Our target is the FKBP-type PPIase domain of trigger factor from Campylobacter jejuni subsp. jejuni serotype O:23/36. The site is a patch of aromatic and aliphatic side chains, bordered by loops and an exposed strand edge.

Here is the target's sequence: GDFAKFDFEGFVDDKAFEGGKAENYVLEIGSKQFIPGFEDGMVGMKIGEEKDIKVTFPKEYGAAHLADKDAVFKVKLHEIQELKIP

And here is our starting design, a helical minibinder of 94 residues: GEEEEEEEELAIKRRIAKANIRNLAEYFLAALRRRRRGPSESASEAIDFFRMLMRENLRKLRGSRAARRLRRMLRAGADDGDEYRRLFEELFSE

Modelled complex:
Amino acid sequence: GDFAKFDFEGFVDDKAFEGGKAENYVLEIGSKQFIPGFEDGMVGMKIGEEKDIKVTFPKEYGAAHLADKDAVFKVKLHEIQELKIP
Amino acid sequence: GEEEEEEEELAIKRRIAKANIRNLAEYFLAALRRRRRGPSESASEAIDFFRMLMRENLRKLRGSRAARRLRRMLRAGADDGDEYRRLFEELFSE
């Protein structure tokens, strides 16, 4: 699958995770191990674009302080990389 | 052959996982420092989020002793920044 490289900063209840951001994180598209709905929010983004992506952490998410919470991620897309073409 | 291509893909994914850990490490450690000042829901949220992201990436590095120790610390909720930094440096030197 393809890989997306992006910066993110997360907000819960309109408050930033204090220091809860990262740069140049690489996510494998289709991995399903990141936040549900996050990849769907990235559909159609162009390289260099910034977008607010809304997600809801599932109740079974392994991060207890985030389970079942709504969040917004401010995302800046840097690259889409193809690792392998089947 | 198929085995060579599969091994190359795994090597690339492991390299990406290490890079992700490297890029998250300082933000994670900063969040731990903020939490030491006292209870904070937002710091706890950040710590939890970074723990989950790091654990996911560390699963791809199961052959690494440093990665296994990091996963154990993250799962236990450890907050020893010096120990995390030492293990991150060990992981990055592998």

Every structure I describe is predicted, and every change in binding is a model's judgment rather than a measurement. At the outset, the binder's helix 1 runs along target Y25 and V26, while helix 2 sets binder F49 among target F8, F17, F57 and F73. A script picks the substitutions, and each mutant is made from the best design so far, which I call the working design.

We begin with E5H, A31M and A46L, a combination that doesn't move predicted binding. Binder H5 reaches target I85 and the P86 backbone, where glutamate had no steady partner. The alanines only grazed the target, whereas M31 lies against target F17, G19 and G20, and L46 against target G10, V12 and F17. Some neighboring contacts disappear, perhaps offsetting the added surface. We keep the starting design.

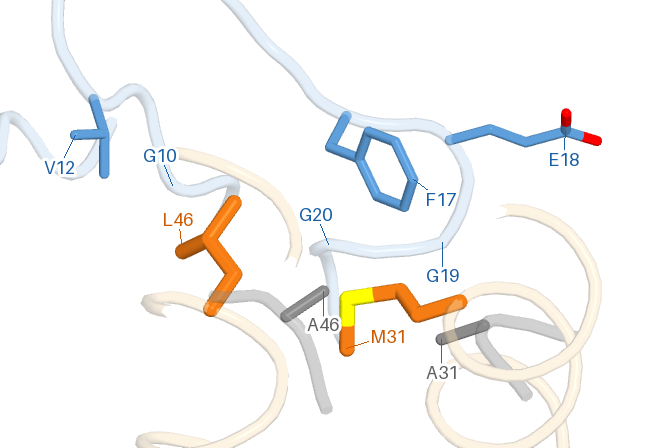
A46L and A31M near target V12, F17 and G19, with old side chains gray, new ones orange and target residues blue. These views use one predicted model apiece and draw its polar contacts as dashes; some don't hold up in repeat predictions, and the text doesn't count them.

After E8L, Y27H, S44D and E45M, predicted binding improves. On helix 1, binder L8 meets target I85 and P86, a nonpolar surface the glutamate left unused. Binder H27 keeps the tyrosine's packing and adds hydrogen bonds to target E23 and the K21 backbone. On helix 2, D44 touches target H65 as serine did. Binder M45 gives up a salt bridge to target K69 but stays among target V12, F17, H65 and L66, largely greasy surroundings that plausibly suit methionine better than a carboxylate. We can't divide the credit, and all four enter the working design.

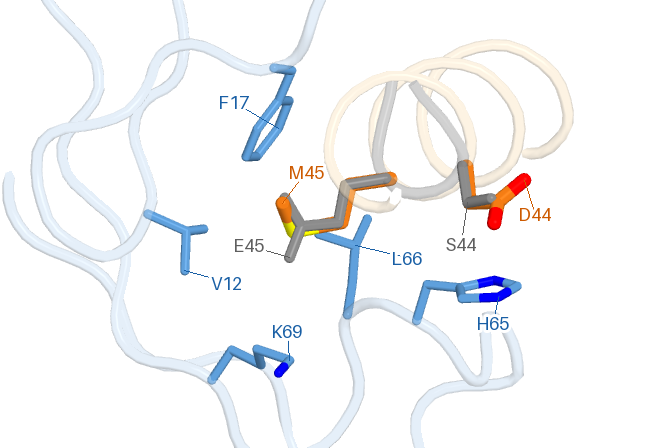
E45M and S44D with target V12, F17, H65, L66 and K69.

The E9D, D48P and L53K mutant's modelled grip is far looser than before. Binder L53 sat among target F8, Y25 and F34; lysine finds hydrogen bonds there, but probably pays for bringing charge into an aromatic patch. Proline at binder 48 loses the aspartate's hydrogen bonds to target H65 and may distort helix 2. The shorter binder D9 also lets go of target I85.

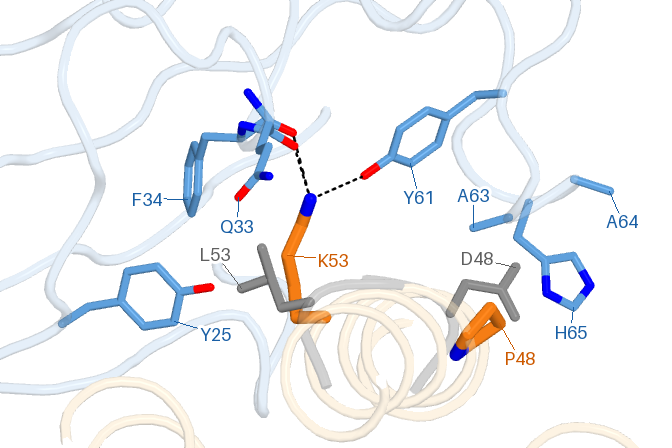
L53K and D48P with target Y25, F34, Y61 and H65.

Computed scoring places S42A level with the working design. Alanine still rests against target F17 and E18, although a backbone hydrogen bond to E18 goes. The serine hydroxyl seems dispensable here, but a tie is not carried forward.

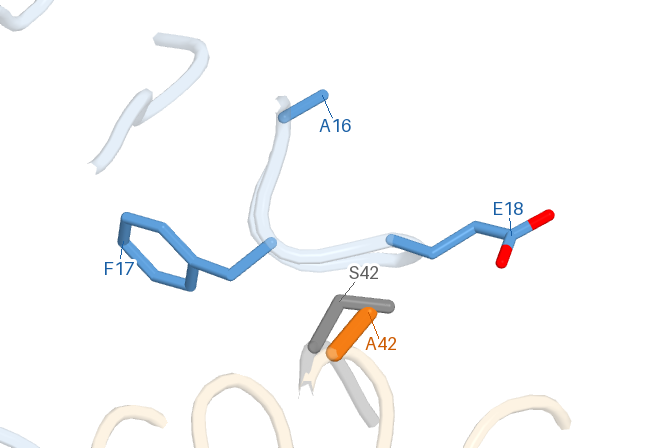
S42A beside target A16, F17 and E18.

L8W is worth a look, because it leaves predicted binding about where it was. Leucine covered target I85 and P86, while tryptophan covers target L83, K84 and I85. Binder E9 loses its contact with I85, and hydrogen bonds to target E18 go too. The larger ring apparently just trades contacts, so leucine stays.

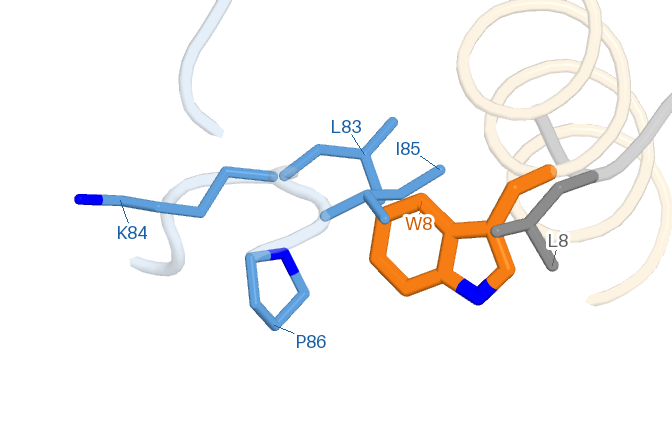
L8W beside target L83, K84, I85 and P86.

With E5R, F50N and E56S, computed binding to the target improves. Binder F50 lay against target F8 and the G19 to K21 loop; asparagine instead hydrogen-bonds to the backbone of G19. Likewise, binder S56 bonds to the backbone of target Q33, a residue the glutamate simply leaned on. Binder R5 touches target I85 as before, and binder H27 shifts toward target G19. Short polar side chains may suit these exposed loop backbones, though no substitution is isolated. This becomes the working design.

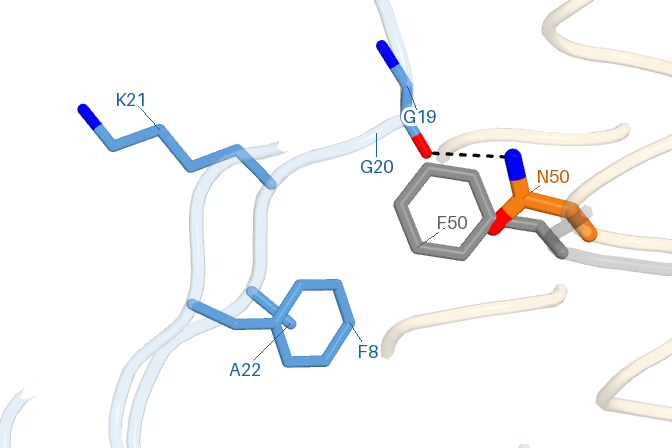
F50N with target F8, G19, G20 and K21.

The N23Q mutant's predicted grip is tighter than before. On helix 1, asparagine only brushed the target loop from K21 to E23. Glutamine, a methylene longer, settles against target A22 and hydrogen-bonds to the E23 backbone, while binder R34 and S42 gain contacts with target E18. Here the credit belongs to one substitution, probably because the same amide now reaches its partner. We carry it forward.

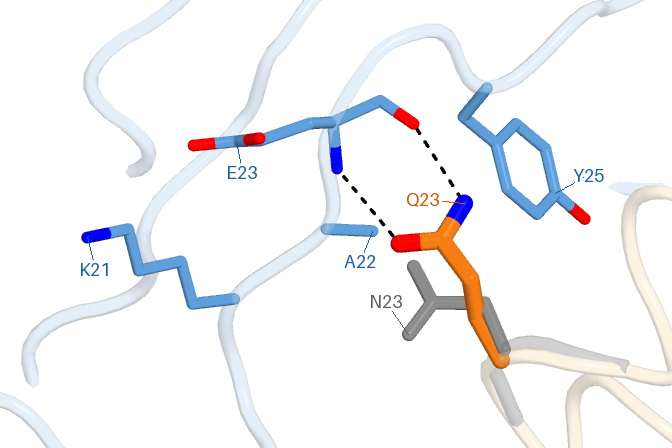
N23Q with target K21, A22, E23 and Y25.

The model puts E9Q, S42R and S56V far below the working design. It finds no reliable bound arrangement, so I can't describe new contacts. Binder E9 was marginal, but S42 hydrogen-bonded to target E18, and S56 to the backbone of target Q33. Arginine may be too bulky, and valine has no hydroxyl, but the cause remains open.

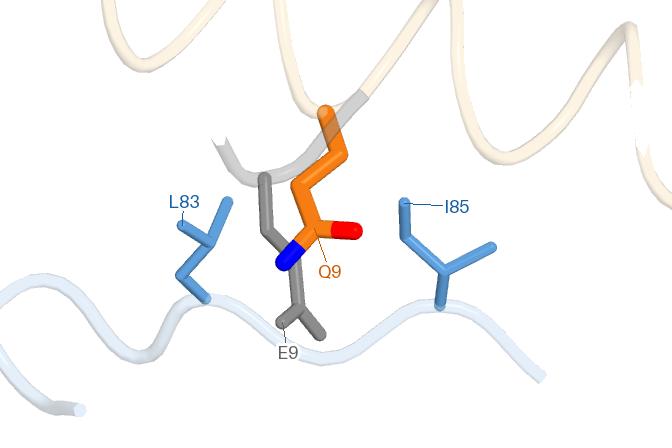
E9Q near target L83 and I85.

Now consider K13R, N20D and D44P, which together sharply impair predicted binding. Each keeps its partners: binder R13 pairs with target E28, D20 contacts target Y25 and V26, and P44 touches target H65. Those contacts don't explain the drop. Elsewhere, hydrogen bonds to target E18 and G62 vanish, so proline may be disturbing helix 2.

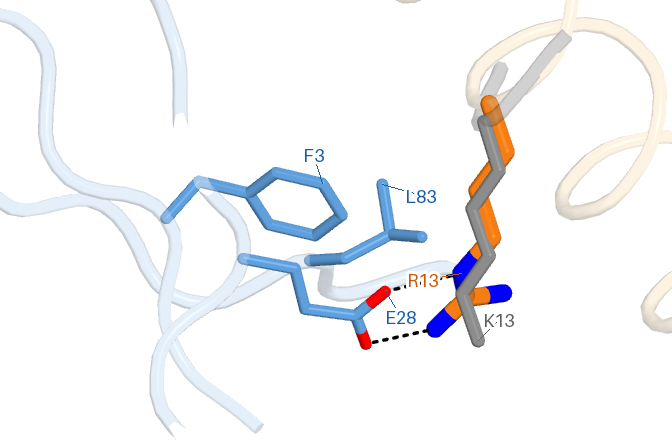
K13R with target F3, E28 and L83.

After L24R, D44Y, R51K and N57D, predicted binding deteriorates greatly, and the model cannot place the binder with confidence. Binder L24 and N57 both engaged target Y25, by packing and by a hydrogen bond, and putting charges around that ring may be costly. Binder D44's contact with target H65 and R51's bond to the target G62 backbone are also at stake.

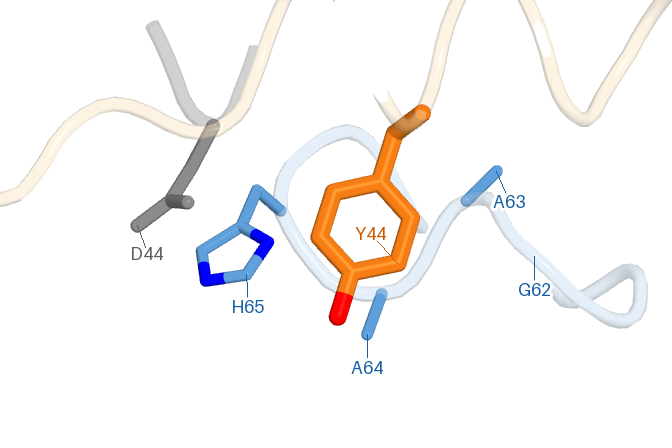
D44Y laid onto the earlier design's pose, near target G62, A63, A64 and H65.

The R5E, Q23N, H27Y and M45R mutant's expected grip is far looser. Binder E5 still touches target I85 and Y27 still touches target G19, but N23 surrenders glutamine's backbone hydrogen bond. Binder R45 occupies methionine's nonpolar niche and gains a salt bridge to target D13, yet sits close to the positive target K69. That repulsion and the shortened residue 23 are both plausible costs.

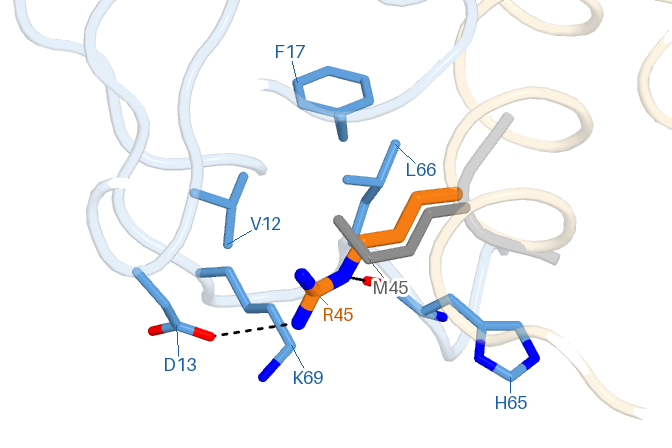
M45R with target V12, D13, F17, L66 and K69.

Computed scoring places D48L, S56A and A76I far below the working design, with no trustworthy complex to inspect. Binder D48 hydrogen-bonded to target H65 and the backbone of A64 and H65, which a leucine side chain cannot do. Alanine at binder 56 removes the hydroxyl that bonded to target Q33. Binder A76, on helix 3, had no lasting contact with the target.

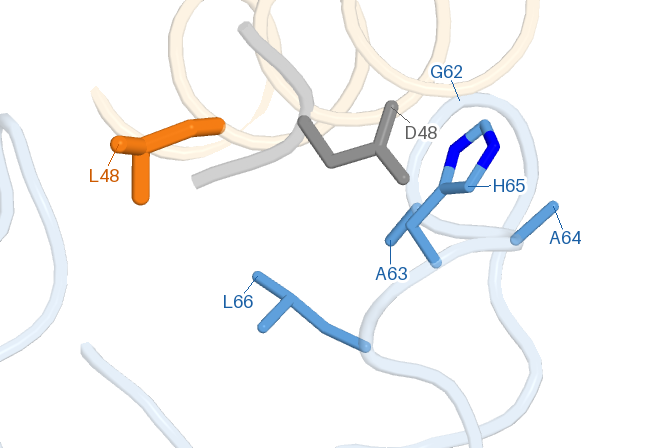
D48L laid onto the earlier design's pose, near target A63, A64, H65 and L66.

Take E9L, H27Q, S42D and K60S, which together don't shift predicted binding. Binder L9 now lies against target L83 and I85, and Q27 adds bonds to the backbone of target G19 and K21. In exchange, binder D42 loses the hydrogen bond to target E18, and S60 swaps a salt bridge with target E28 for a hydrogen bond to target Q33. Gains and losses may cancel, and we keep none of them.

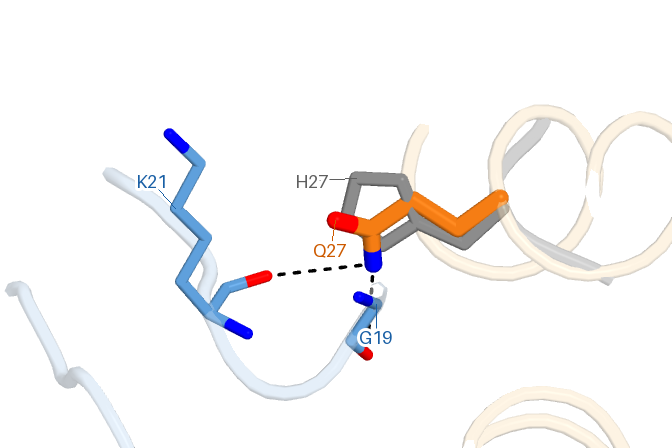
H27Q beside target G19 and K21.

Modelled binding after I12V remains comparable. Valine is a carbon smaller but still reaches target L83 from helix 1, so that carbon seems to contribute little. Isoleucine stays.

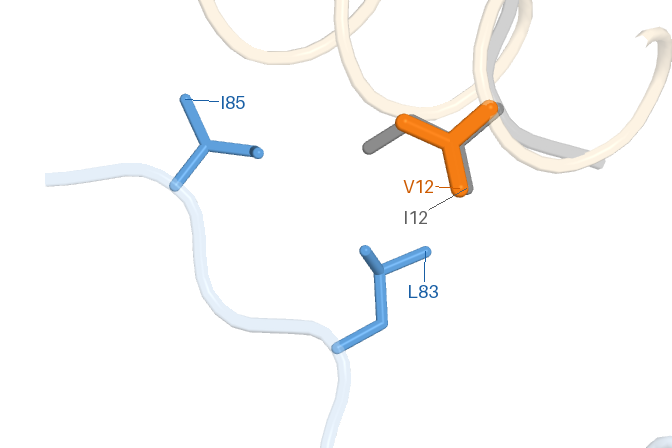
I12V beside target L83 and I85.

With K13R, E41I and R75V, the predicted grip is far looser, and no dependable pose emerges. Binder K13 lay across target F3 and L83 and paired with target E28. Binder E41 only skimmed target K69, and R75 had no steady partner. K13R has now appeared in two large drops, which makes it a suspect, though both times it has company.

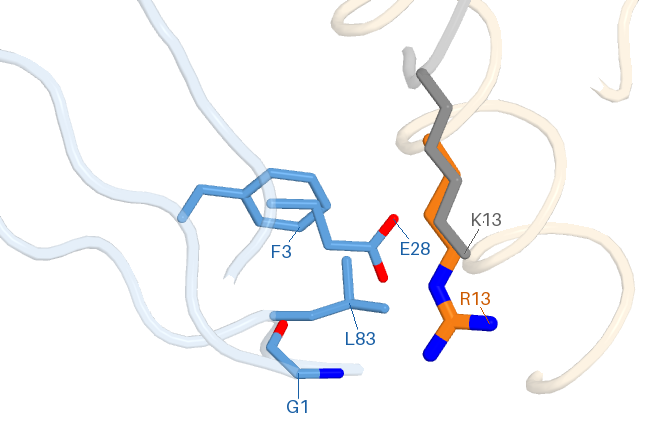
K13R with target G1, F3, E28 and L83.

R75E scores level with the working design in the model. Neither side chain holds on to the target from helix 3, which probably explains why even a charge reversal is tolerated. We retain arginine.

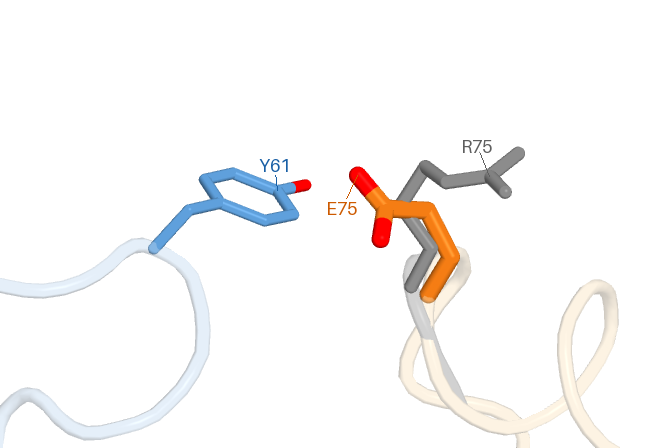
R75E shown with target Y61.

S56A on its own deserves a look, because it doesn't move predicted binding. Alanine loses the hydrogen bond to the target Q33 backbone but still touches that residue. The bond therefore seems optional, and the earlier drop involving S56A more likely reflects D48L, A76I or the combination. Serine remains.

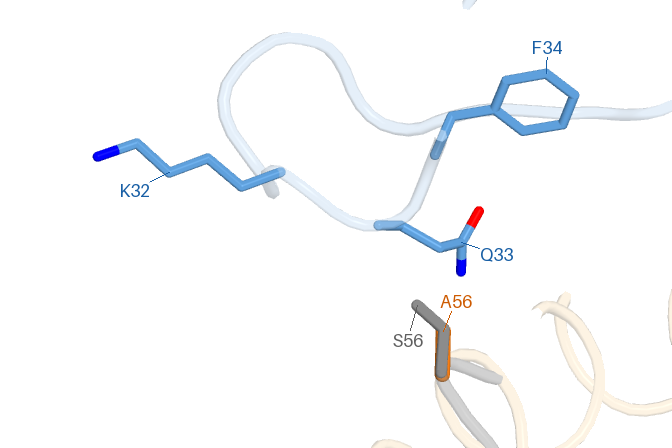
S56A beside target K32, Q33 and F34.

After L8F, D48H, L53A and R75F, computed binding deteriorates greatly. Binder F8 keeps the contact with target I85, and F75 stays out of the interface. Binder H48 abandons the aspartate's bonds to target A64 and H65 and turns toward target F57, P58 and E60. Binder A53 still meets target F34, with less nonpolar surface to offer. Every replacement of binder D48 accompanies a large drop, suggesting that its bonds matter, though it is never changed alone.

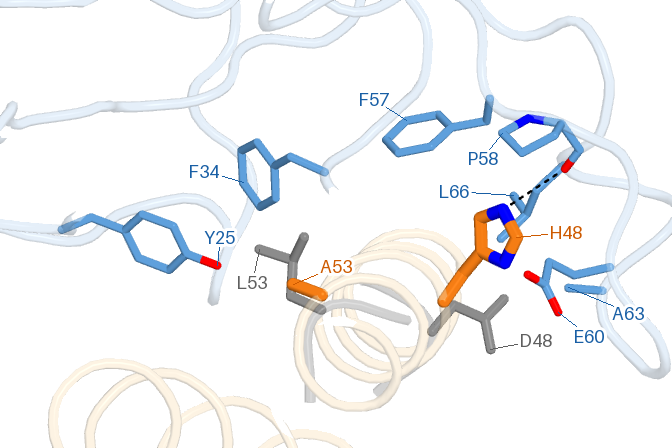
D48H and L53A with target F34, F57, P58, E60 and L66.

The F49I mutant's predicted grip is looser than before. Phenylalanine spanned target F8, F17, G20, F57, L66 and F73, whereas isoleucine retains only F17, F57 and F73. Both side chains are hydrophobic, so this pocket apparently rewards the reach and flat shape of the ring. We keep phenylalanine.

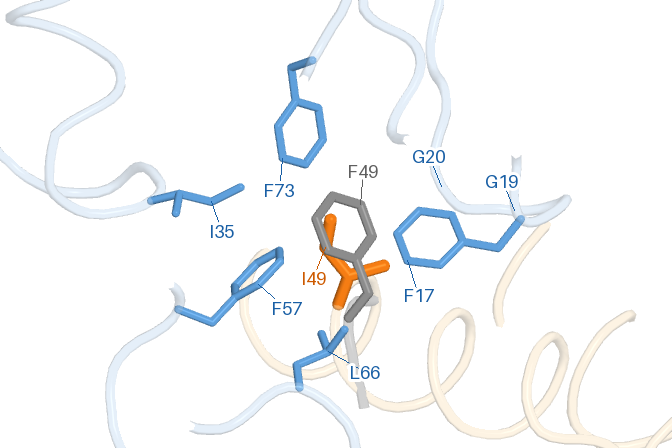
F49I with target F17, G20, F57, L66 and F73.

The best design overall is thus the one we reach with N23Q, and it is predicted to bind far better than the start. It carries E5R, E8L, N23Q, Y27H, S44D, E45M, F50N and E56S.

Here is its sequence: GEEEREELELAIKRRIAKANIRQLAEHFLAALRRRRRGPSESADMAIDFNRMLMRSNLRKLRGSRAARRLRRMLRAGADDGDEYRRLFEELFSE

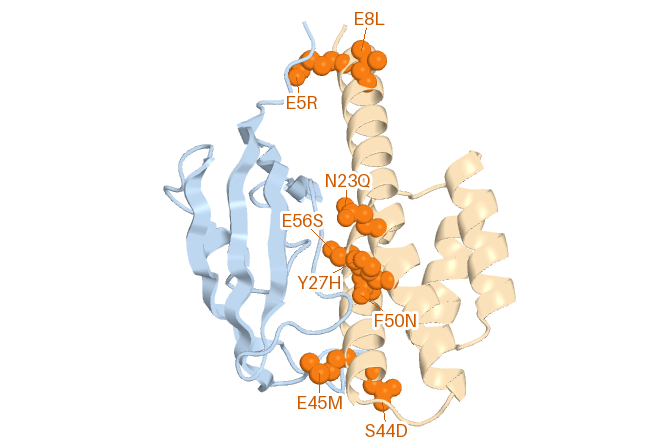
The final complex, with the target pale blue, the binder pale orange and side chains that differ from the start as orange spheres.

So what does this target want? On the binder's helix 2, the predictions favor an aromatic ring at 49, flanked by nonpolar methionine at 45 and leucine at 53, with aspartate at 48 holding the target's H65 loop and asparagine at 50 meeting the target G19 backbone. On helix 1, they favor glutamine at 23, long enough to reach the target backbone, nonpolar residues at 8 and 12, and lysine at 13 opposite target E28. The evidence is cleanest for binder 23 and 49, where single substitutions move the prediction; the rest leans mostly on grouped changes.

The predictions give little reward for extra bulk at binder 8, and they tolerate alanine at 42 or 56. With the same caution about grouped changes, they argue against proline in helix 2, replacing binder D48, new charges around target Y25, and positive side chains at binder 45 or 53, where the target offers a mostly nonpolar surface.